# Substitutions in a minibinder against a Gfo/Idh/MocA-like oxidoreductase domain

The surface covered by the binder combined nonpolar strand residues, a helix bearing both hydrophobic and acidic side chains, and neighbouring loops. It belonged to the Gfo/Idh/MocA-like oxidoreductase N-terminal domain-containing protein of Microlunatus sp. Gsoil 973.

Target sequence: MRLDSTVTAKSEPVTTVPRVRWGILSTGHIAGVFARDLALMPSEAELGAVASRTIDKAKTFADEYGFARPYGSYAELAADPDIDVVYIASPHSDHFASAKLCLESGKSVLVEKPLTASAADTETLVNLAQERSLFLMEALWTRTNPPAAQGGGDRHLR

The 63-residue binder met this surface mainly through its second helix.

Starting sequence: MEIEIPFDAKDITLEEAKEEFKKRLAELIKRGLITPELANIMFVFLVIQYKENGGKATVRYRQ

Computed backbone of the complex, before any changes:
């Protein structure tokens, strides 16, 4: 029997759509961690734009991590037609306003924890995202919350 | 509605974790629970989470 040398053509994109175009709102330390990791995923993510309250901070951040477009205002980032999703790492008191701005401008958002300061504000963002068919996600990577159980329960899944 | 993809696996490589995330996300797309665009957003964040949290990642989003 002759094996067809079916070179297994594997093509394996995460999805069939083009890579996601990312914006970063704010230029603090955690934004830098996210940007560095994002830059390691060129097949999945485009480093599109970054915004700070001043254009000089945004330019410095963009030059450091390789973002195409620095902005000196959050509104300019939200209005950028070449952005799909915005990572929001501004101070906690700004999360609601920035997330609302981005969702109203047609951008999905990934918001640093906590999402907002109140259940009412969170519900407003959830409803807005649903109405616009946009993604609203809360970023939890900087915190581990180990269960009360010992590590034995988790070993099985490793 | 919330969709949650928990993952806690410290004994696999980053590339193995990426393949697992792709598989799970592809299943959610096939079932019509998420769009391909949202899956790409979720994938990027899951990978970053896994890398920065020492092998733990979860994504939670609201529809």
């Amino acid at each position: 029997m002759r094996l067809d040398s079916t070179v297994t053509a594997k093509s394996e994109p995460v999805t069939t759509v083009p890579r996601v175009r990312w914006g970063i709102l704010s230029t603090g330390h955690i934004a830098g961690v996210f940007a560095r990791d994002l830059a390691l995923m060129p097949s999945e993510a485009e480093l599109g734009a970054v915004a700070s309250r001043t254009i000089d901070k945004a330019k410095t951040f963009a030059d450091e991590y390789g973002f195409a477009r620095p902005y000196g205002s959050y509104a300019e980032l939200a209005a950028d037609p070449d952005i799909d999703v915005v990572y929001i790492a501004s101070p906690h008191s700004d999360h609601f306003a920035s997330a609302k701005l981005c969702l109203e401008s047609g951008k999905s958002v990934l918001v640093e924890k906590p999402l907002t300061a109140s259940a009412a504000d969170t519900e407003t963002l959830v409803n807005l995202a649903q109405e616009r068919s946009l993604f609203l996600m809360e970023a939890l990577w900087t915190r581990t919350n180990p269960p009360a159980a010992q590590g034995g329960g988790d070993r099985h899944l490793r | 509605m919330e969709i949650e993809i928990p993952f806690d696996a410290k004994d696999i490589t980053l590339e193995e974790a990426k393949e697992e995330f792709k598989k799970r996300l592809a299943e959610l797309i096939k079932r019509g629970l998420i769009t391909p665009e949202l899956a790409n957003i979720m994938f990027v964040f899951l990978v970053i989470q896994y890398k920065e949290n020492g092998g733990k990642a979860t994504v939670r989003y609201r529809q």

Each verdict on binding came from assessing a predicted structure, so neither structures nor outcomes were measured. Each substitution was made in the working design, the best binder up to that point, and compared with it.

## I48L

Binder I48, in helix 2, lay against target F34, D37 and L38. When it came to I48L, predicted binding got worse. Leucine also reached target M41 and W141, but the pose shifted and other binder residues lost packing on target F135, V33 and W141. Its different branching probably seated the helix less well, and I48 stayed.

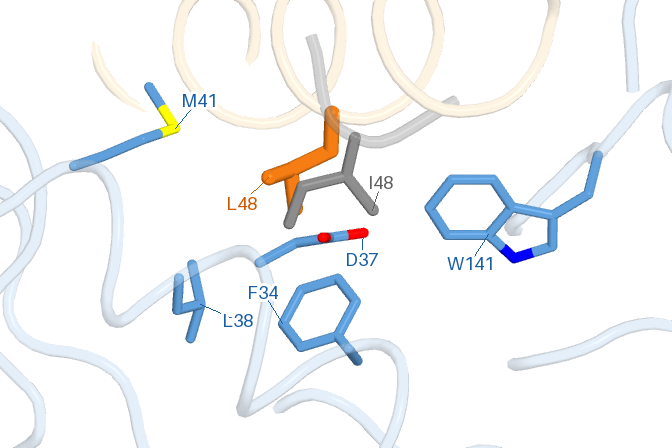
I48L, with the old side chain gray, the new one orange, and target F34, D37, L38, M41 and W141 blue. Throughout, dashed lines are the polar contacts of just the one model drawn; only those that persist from model to model count as bonds in the text.

## F21I

Binder F21, in helix 1, had no consistent contact with the target. For the F21I variant, modelled binding strength grew, and it became the working design. Isoleucine made no steady contact either, but the binder moved, bringing its V44 onto target A45 and its T58 onto target L140, while its N53 lost a hydrogen bond. The benefit was presumably indirect, through the binder's internal packing.

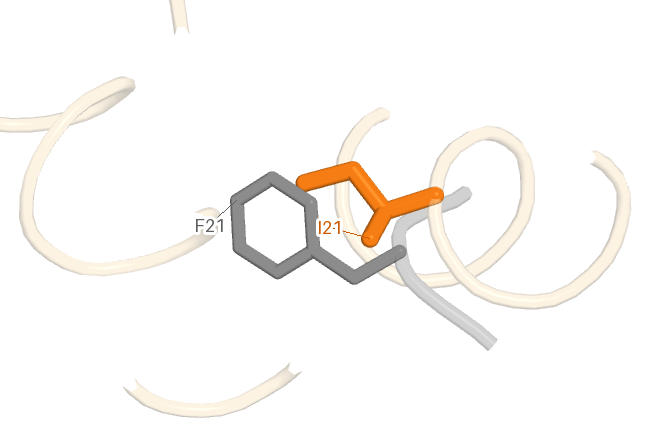
F21I, with no target residue near enough to draw.

## E52L

Binder E52, in helix 2, touched target V33, W141, P147 and the like-charged D37, and formed a salt bridge with target R36. Per the model, binding after E52L moved downward, so glutamate stayed. Leucine touched only target D37 in a shifted pose. Losing the salt bridge and packing may have outweighed any relief from repulsion.

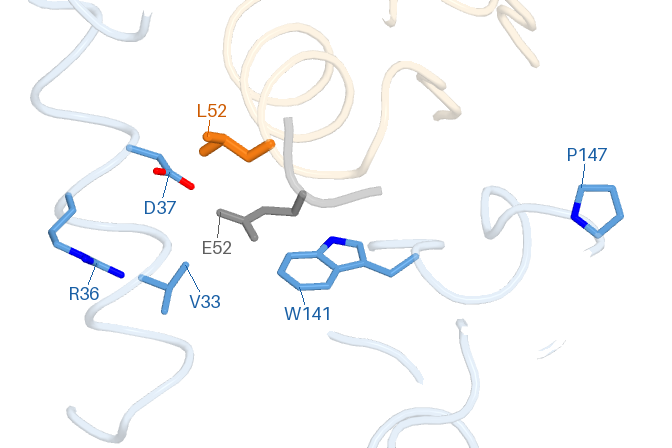
E52L beside target V33, R36, D37, W141 and P147.

## N40D

Binder N40, in helix 2, only grazed target V17 and V20. N40D made predicted binding little different and was not kept. Aspartate merely brushed target V20, suggesting that the position contributed little in this pose.

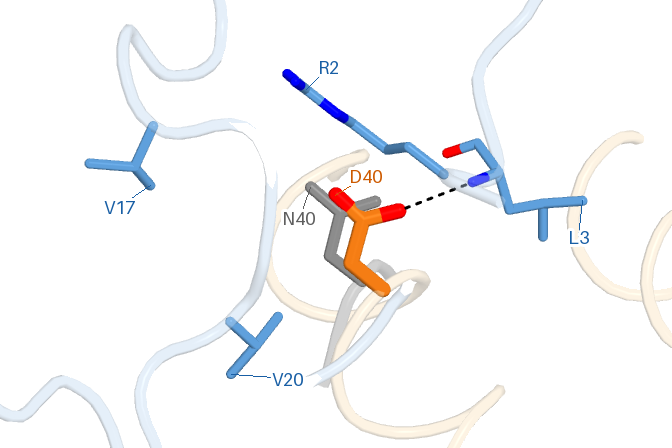
N40D with target R2, L3, V17 and V20.

## E52D

This substitution shortened binder E52, the partner of target R36, while preserving its charge. With E52D, computed binding got worse, and the design was dropped. Aspartate paired with target R143 instead, remained near target D37 and lost glutamate's packing. As the pose shifted, binder I41 also left target W22. Charge alone apparently could not hold this arrangement.

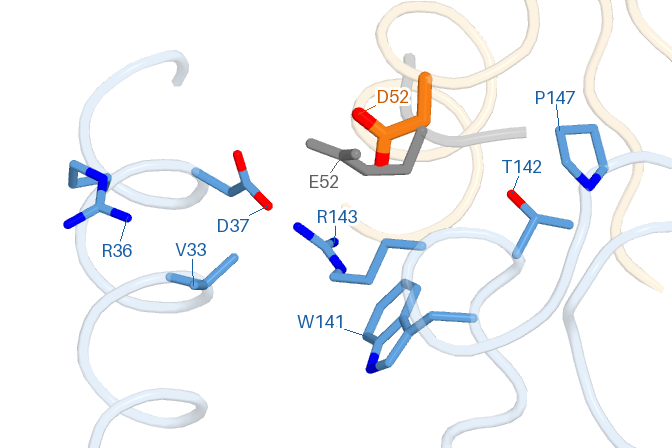
E52D among target residues including R36, D37, W141 and R143.

## F45Q

Binder F45, in helix 2, rested on target F34, L110, A139 and W141. For the F45Q variant, predicted binding strength grew, and the substitution was carried forward. Glutamine still touched target L110 and W141 and hydrogen-bonded to the target's L140 backbone. The pose shifted too, giving binder K22 a salt bridge to target E44 and binder K18 a hydrogen bond to the target's L40 backbone. These polar links plausibly outweighed the packing that was lost.

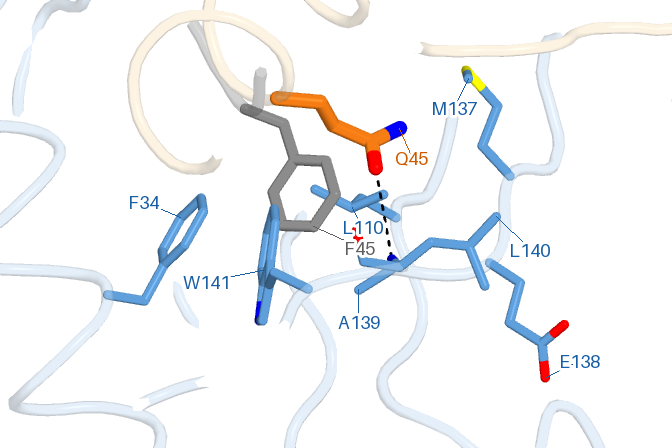
F45Q with target residues including F34, L110, L140 and W141.

## E37L

Binder E37, early in helix 2, touched target V85 and F135, hydrogen-bonded to target S108 and sat near the target's acidic D84. Per the model, binding after E37L moved upward, giving a new working design. Leucine settled against target V20 and F135. Removing a repelled charge from a largely nonpolar patch was probably worth the lost hydrogen bond.

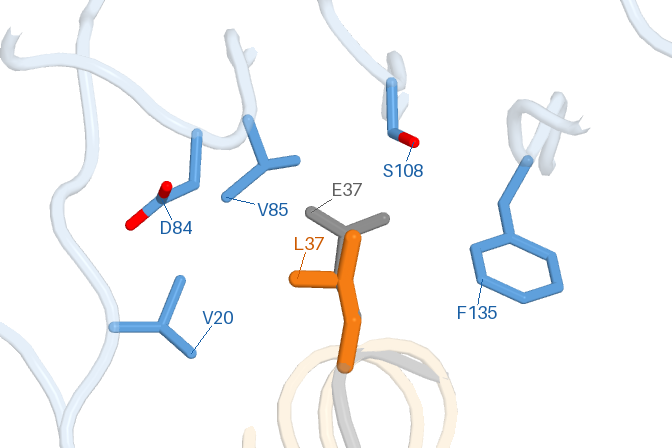
E37L near target V20, D84, V85, S108 and F135.

## I29V

Binder I29, in helix 1, leaned on target T15. I29V made modelled binding weaker, so isoleucine remained. Valine had no lasting target contact, and binder P36 lost target V14. The extra carbon seemed necessary to reach this loop.

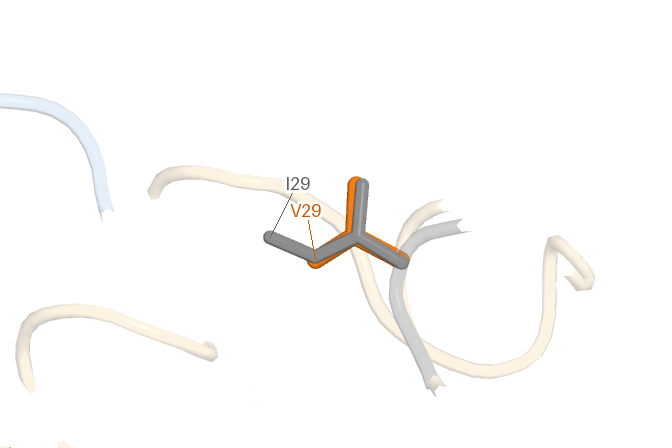
I29V, with the old binder overlaid on the new pose and no target residue close enough to draw.

## N53E

Binder N53, in a loop, lightly brushed target W141. When it came to N53E, predicted binding stayed about where it was, and the substitution was set aside. Glutamate found no steady partner, so there was probably little to gain or lose.

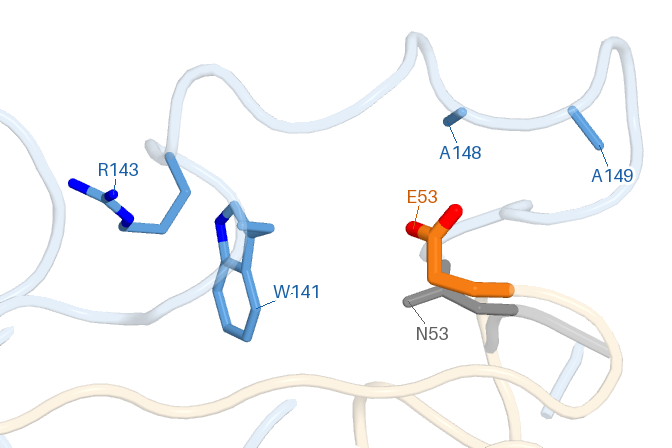
N53E with target W141, R143, A148 and A149.

## L25V

Binder L25, in helix 1, contacted target V17. For the L25V variant, computed binding strength persisted, and leucine was retained. Valine still reached V17, which apparently sufficed. Binder A26 gained packing on target T16, while binder K22 lost packing on target E44.

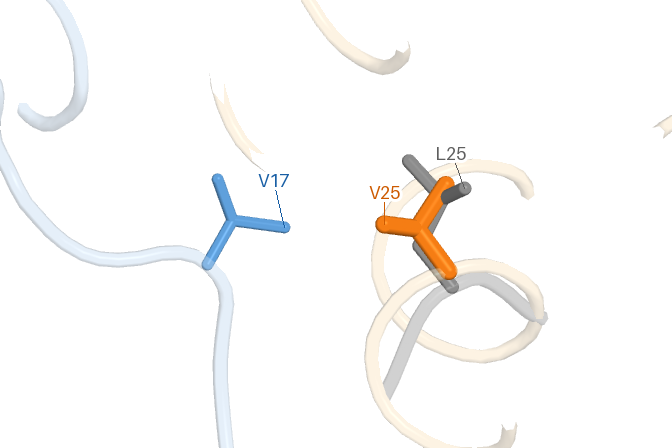
L25V beside target V17.

## L38F

Binder L38, in helix 2, sat against target F135. Per the model, binding after L38F moved downward, and the design was discarded. Phenylalanine kept that contact, and both it and binder M42 reached target M137. These added contacts did not explain the decline.

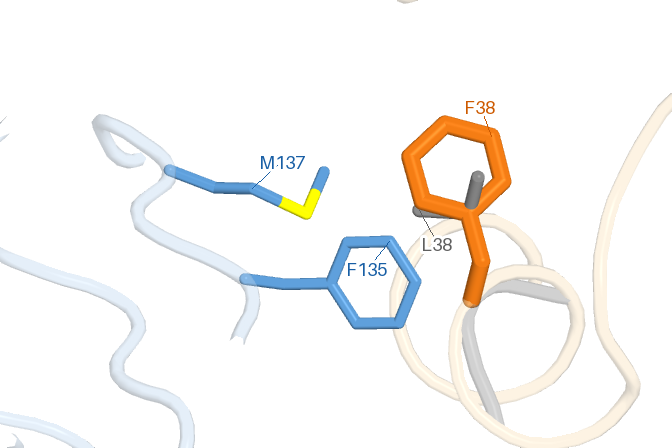
L38F with target F135 and M137.

## E52A

By now binder E52 had lost its earlier packing and salt bridge, and simply lay near target D37. E52A made predicted binding essentially no different and was not adopted. Alanine had no regular target contact. Unlike in the earlier pose, glutamate probably had little to lose.

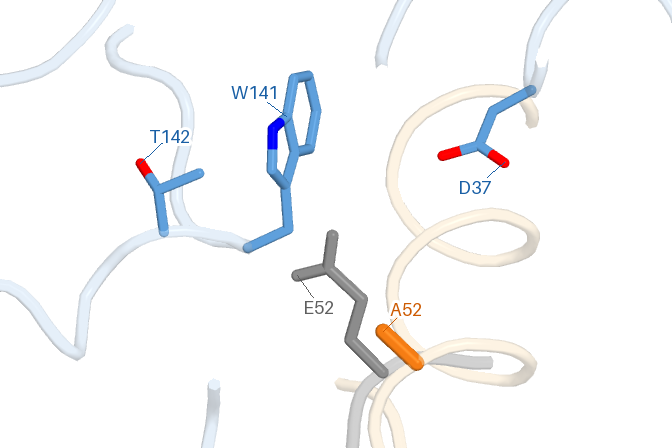
E52A near target D37, W141 and T142.

## Y61F

Binder Y61, in strand 2, lay on target F135 and M137. With Y61F, modelled binding stayed roughly level, and tyrosine remained. Phenylalanine preserved both contacts, and binder L38 also reached target M137. The hydroxyl appeared dispensable.

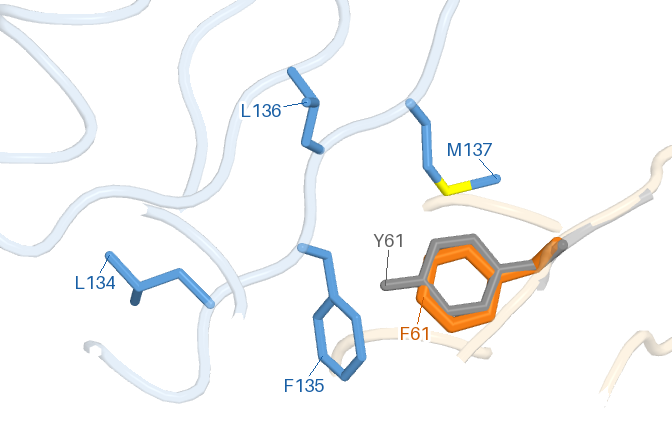
Y61F alongside target L134, F135, L136 and M137.

## A26V

Binder A26, in helix 1, skimmed target T15 and T16. For the A26V variant, expected binding strength held, and alanine stayed. Valine pressed against target V14, T15 and T16, but binder P36 lost target V14, perhaps cancelling the gain.

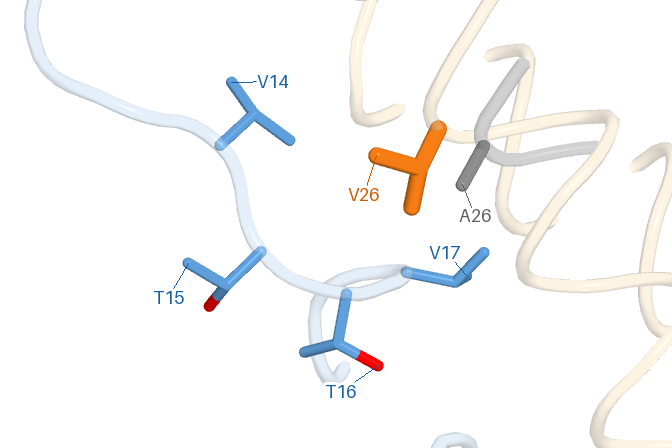
A26V beside target V14, T15, T16 and V17.

## K18M

Binder K18, in helix 1, hydrogen-bonded to the backbone of target L40. Per the model, binding after K18M moved neither up nor down appreciably, so lysine was kept. Methionine traded that bond for packing on target M41, which binder I48 no longer touched, and binder Q45 left target L110. The exchange seemed roughly even.

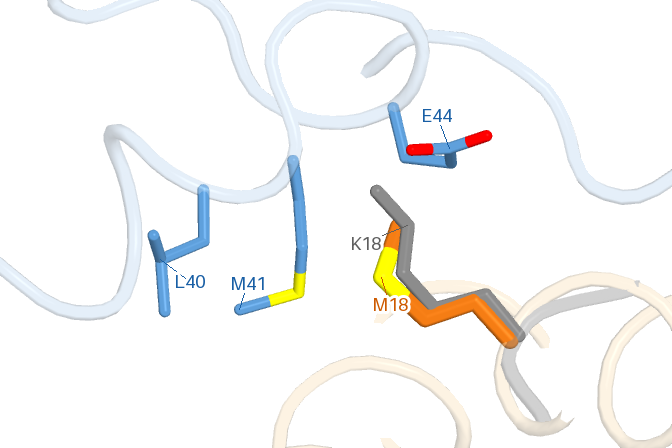
K18M with target L40, M41 and E44.

## E52R

This substitution reversed the charge of binder E52 beside target D37. E52R left predicted binding much the same and was not carried forward. Arginine formed a salt bridge with target D37 and touched target W141. Binder N53 and K56 gained contacts, while binder P36 lost target V14. The cost of stripping water from the paired charges may have offset their attraction.

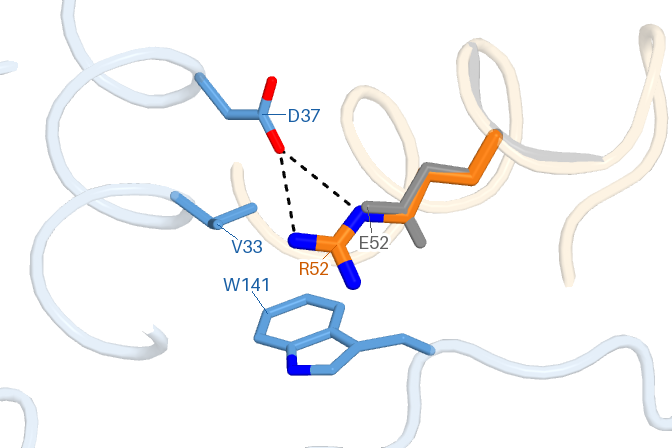
E52R near target V33, D37 and W141, with the old binder overlaid on the new pose.

## Y61H

Histidine replaced binder Y61, whose ring covered target F135 and M137. When it came to Y61H, computed binding stayed about where it was, and the working design stood. Both contacts survived, and binder L38 again reached target M137. A smaller, more polar ring apparently served as well.

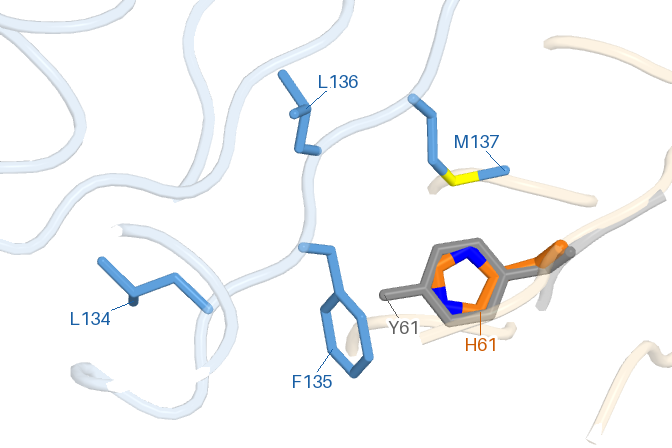
Y61H alongside target L134, F135, L136 and M137.

## F21I, F45Q and E37L together

The best design carried these three substitutions and was predicted to bind far better than the start, with a confidently modelled interface.

Final sequence: MEIEIPFDAKDITLEEAKEEIKKRLAELIKRGLITPLLANIMFVQLVIQYKENGGKATVRYRQ

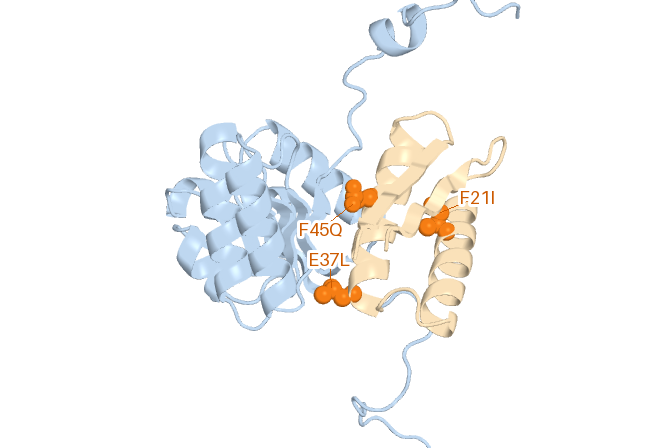
The final complex, with the target pale blue, the binder pale orange and the substituted side chains as orange spheres.

## What the predictions favored

The predictions favored a mostly hydrophobic face on helix 2. Binder L37, L38 and I41 gathered around target F135, while binder F43, V44, V47 and I48 covered the patch around target F34 and M41. Leucine was preferred to glutamate at binder position 37, near target D84. At position 45, by the target's W141 loop, glutamine was preferred to phenylalanine, although its backbone hydrogen bond was absent from the final interface.

Polar contacts completed the site. Binder K22 and K51 paired with target E44 and D37, respectively. Binder N40 ended up hydrogen-bonded to target W22 and the backbones of P18 and E44, so its earlier tolerance of aspartate might not carry over.

Elsewhere in the binder, the models favored isoleucine at 21, away from the interface, and at 29, against target T15. Position 61 accepted each aromatic ring tried. The predictions argued against leucine at 48, phenylalanine at 38 and valine at 29, and against leucine or aspartate at 52 while glutamate there was engaged with the target. Added packing or a new salt bridge did not by itself ensure better predicted binding.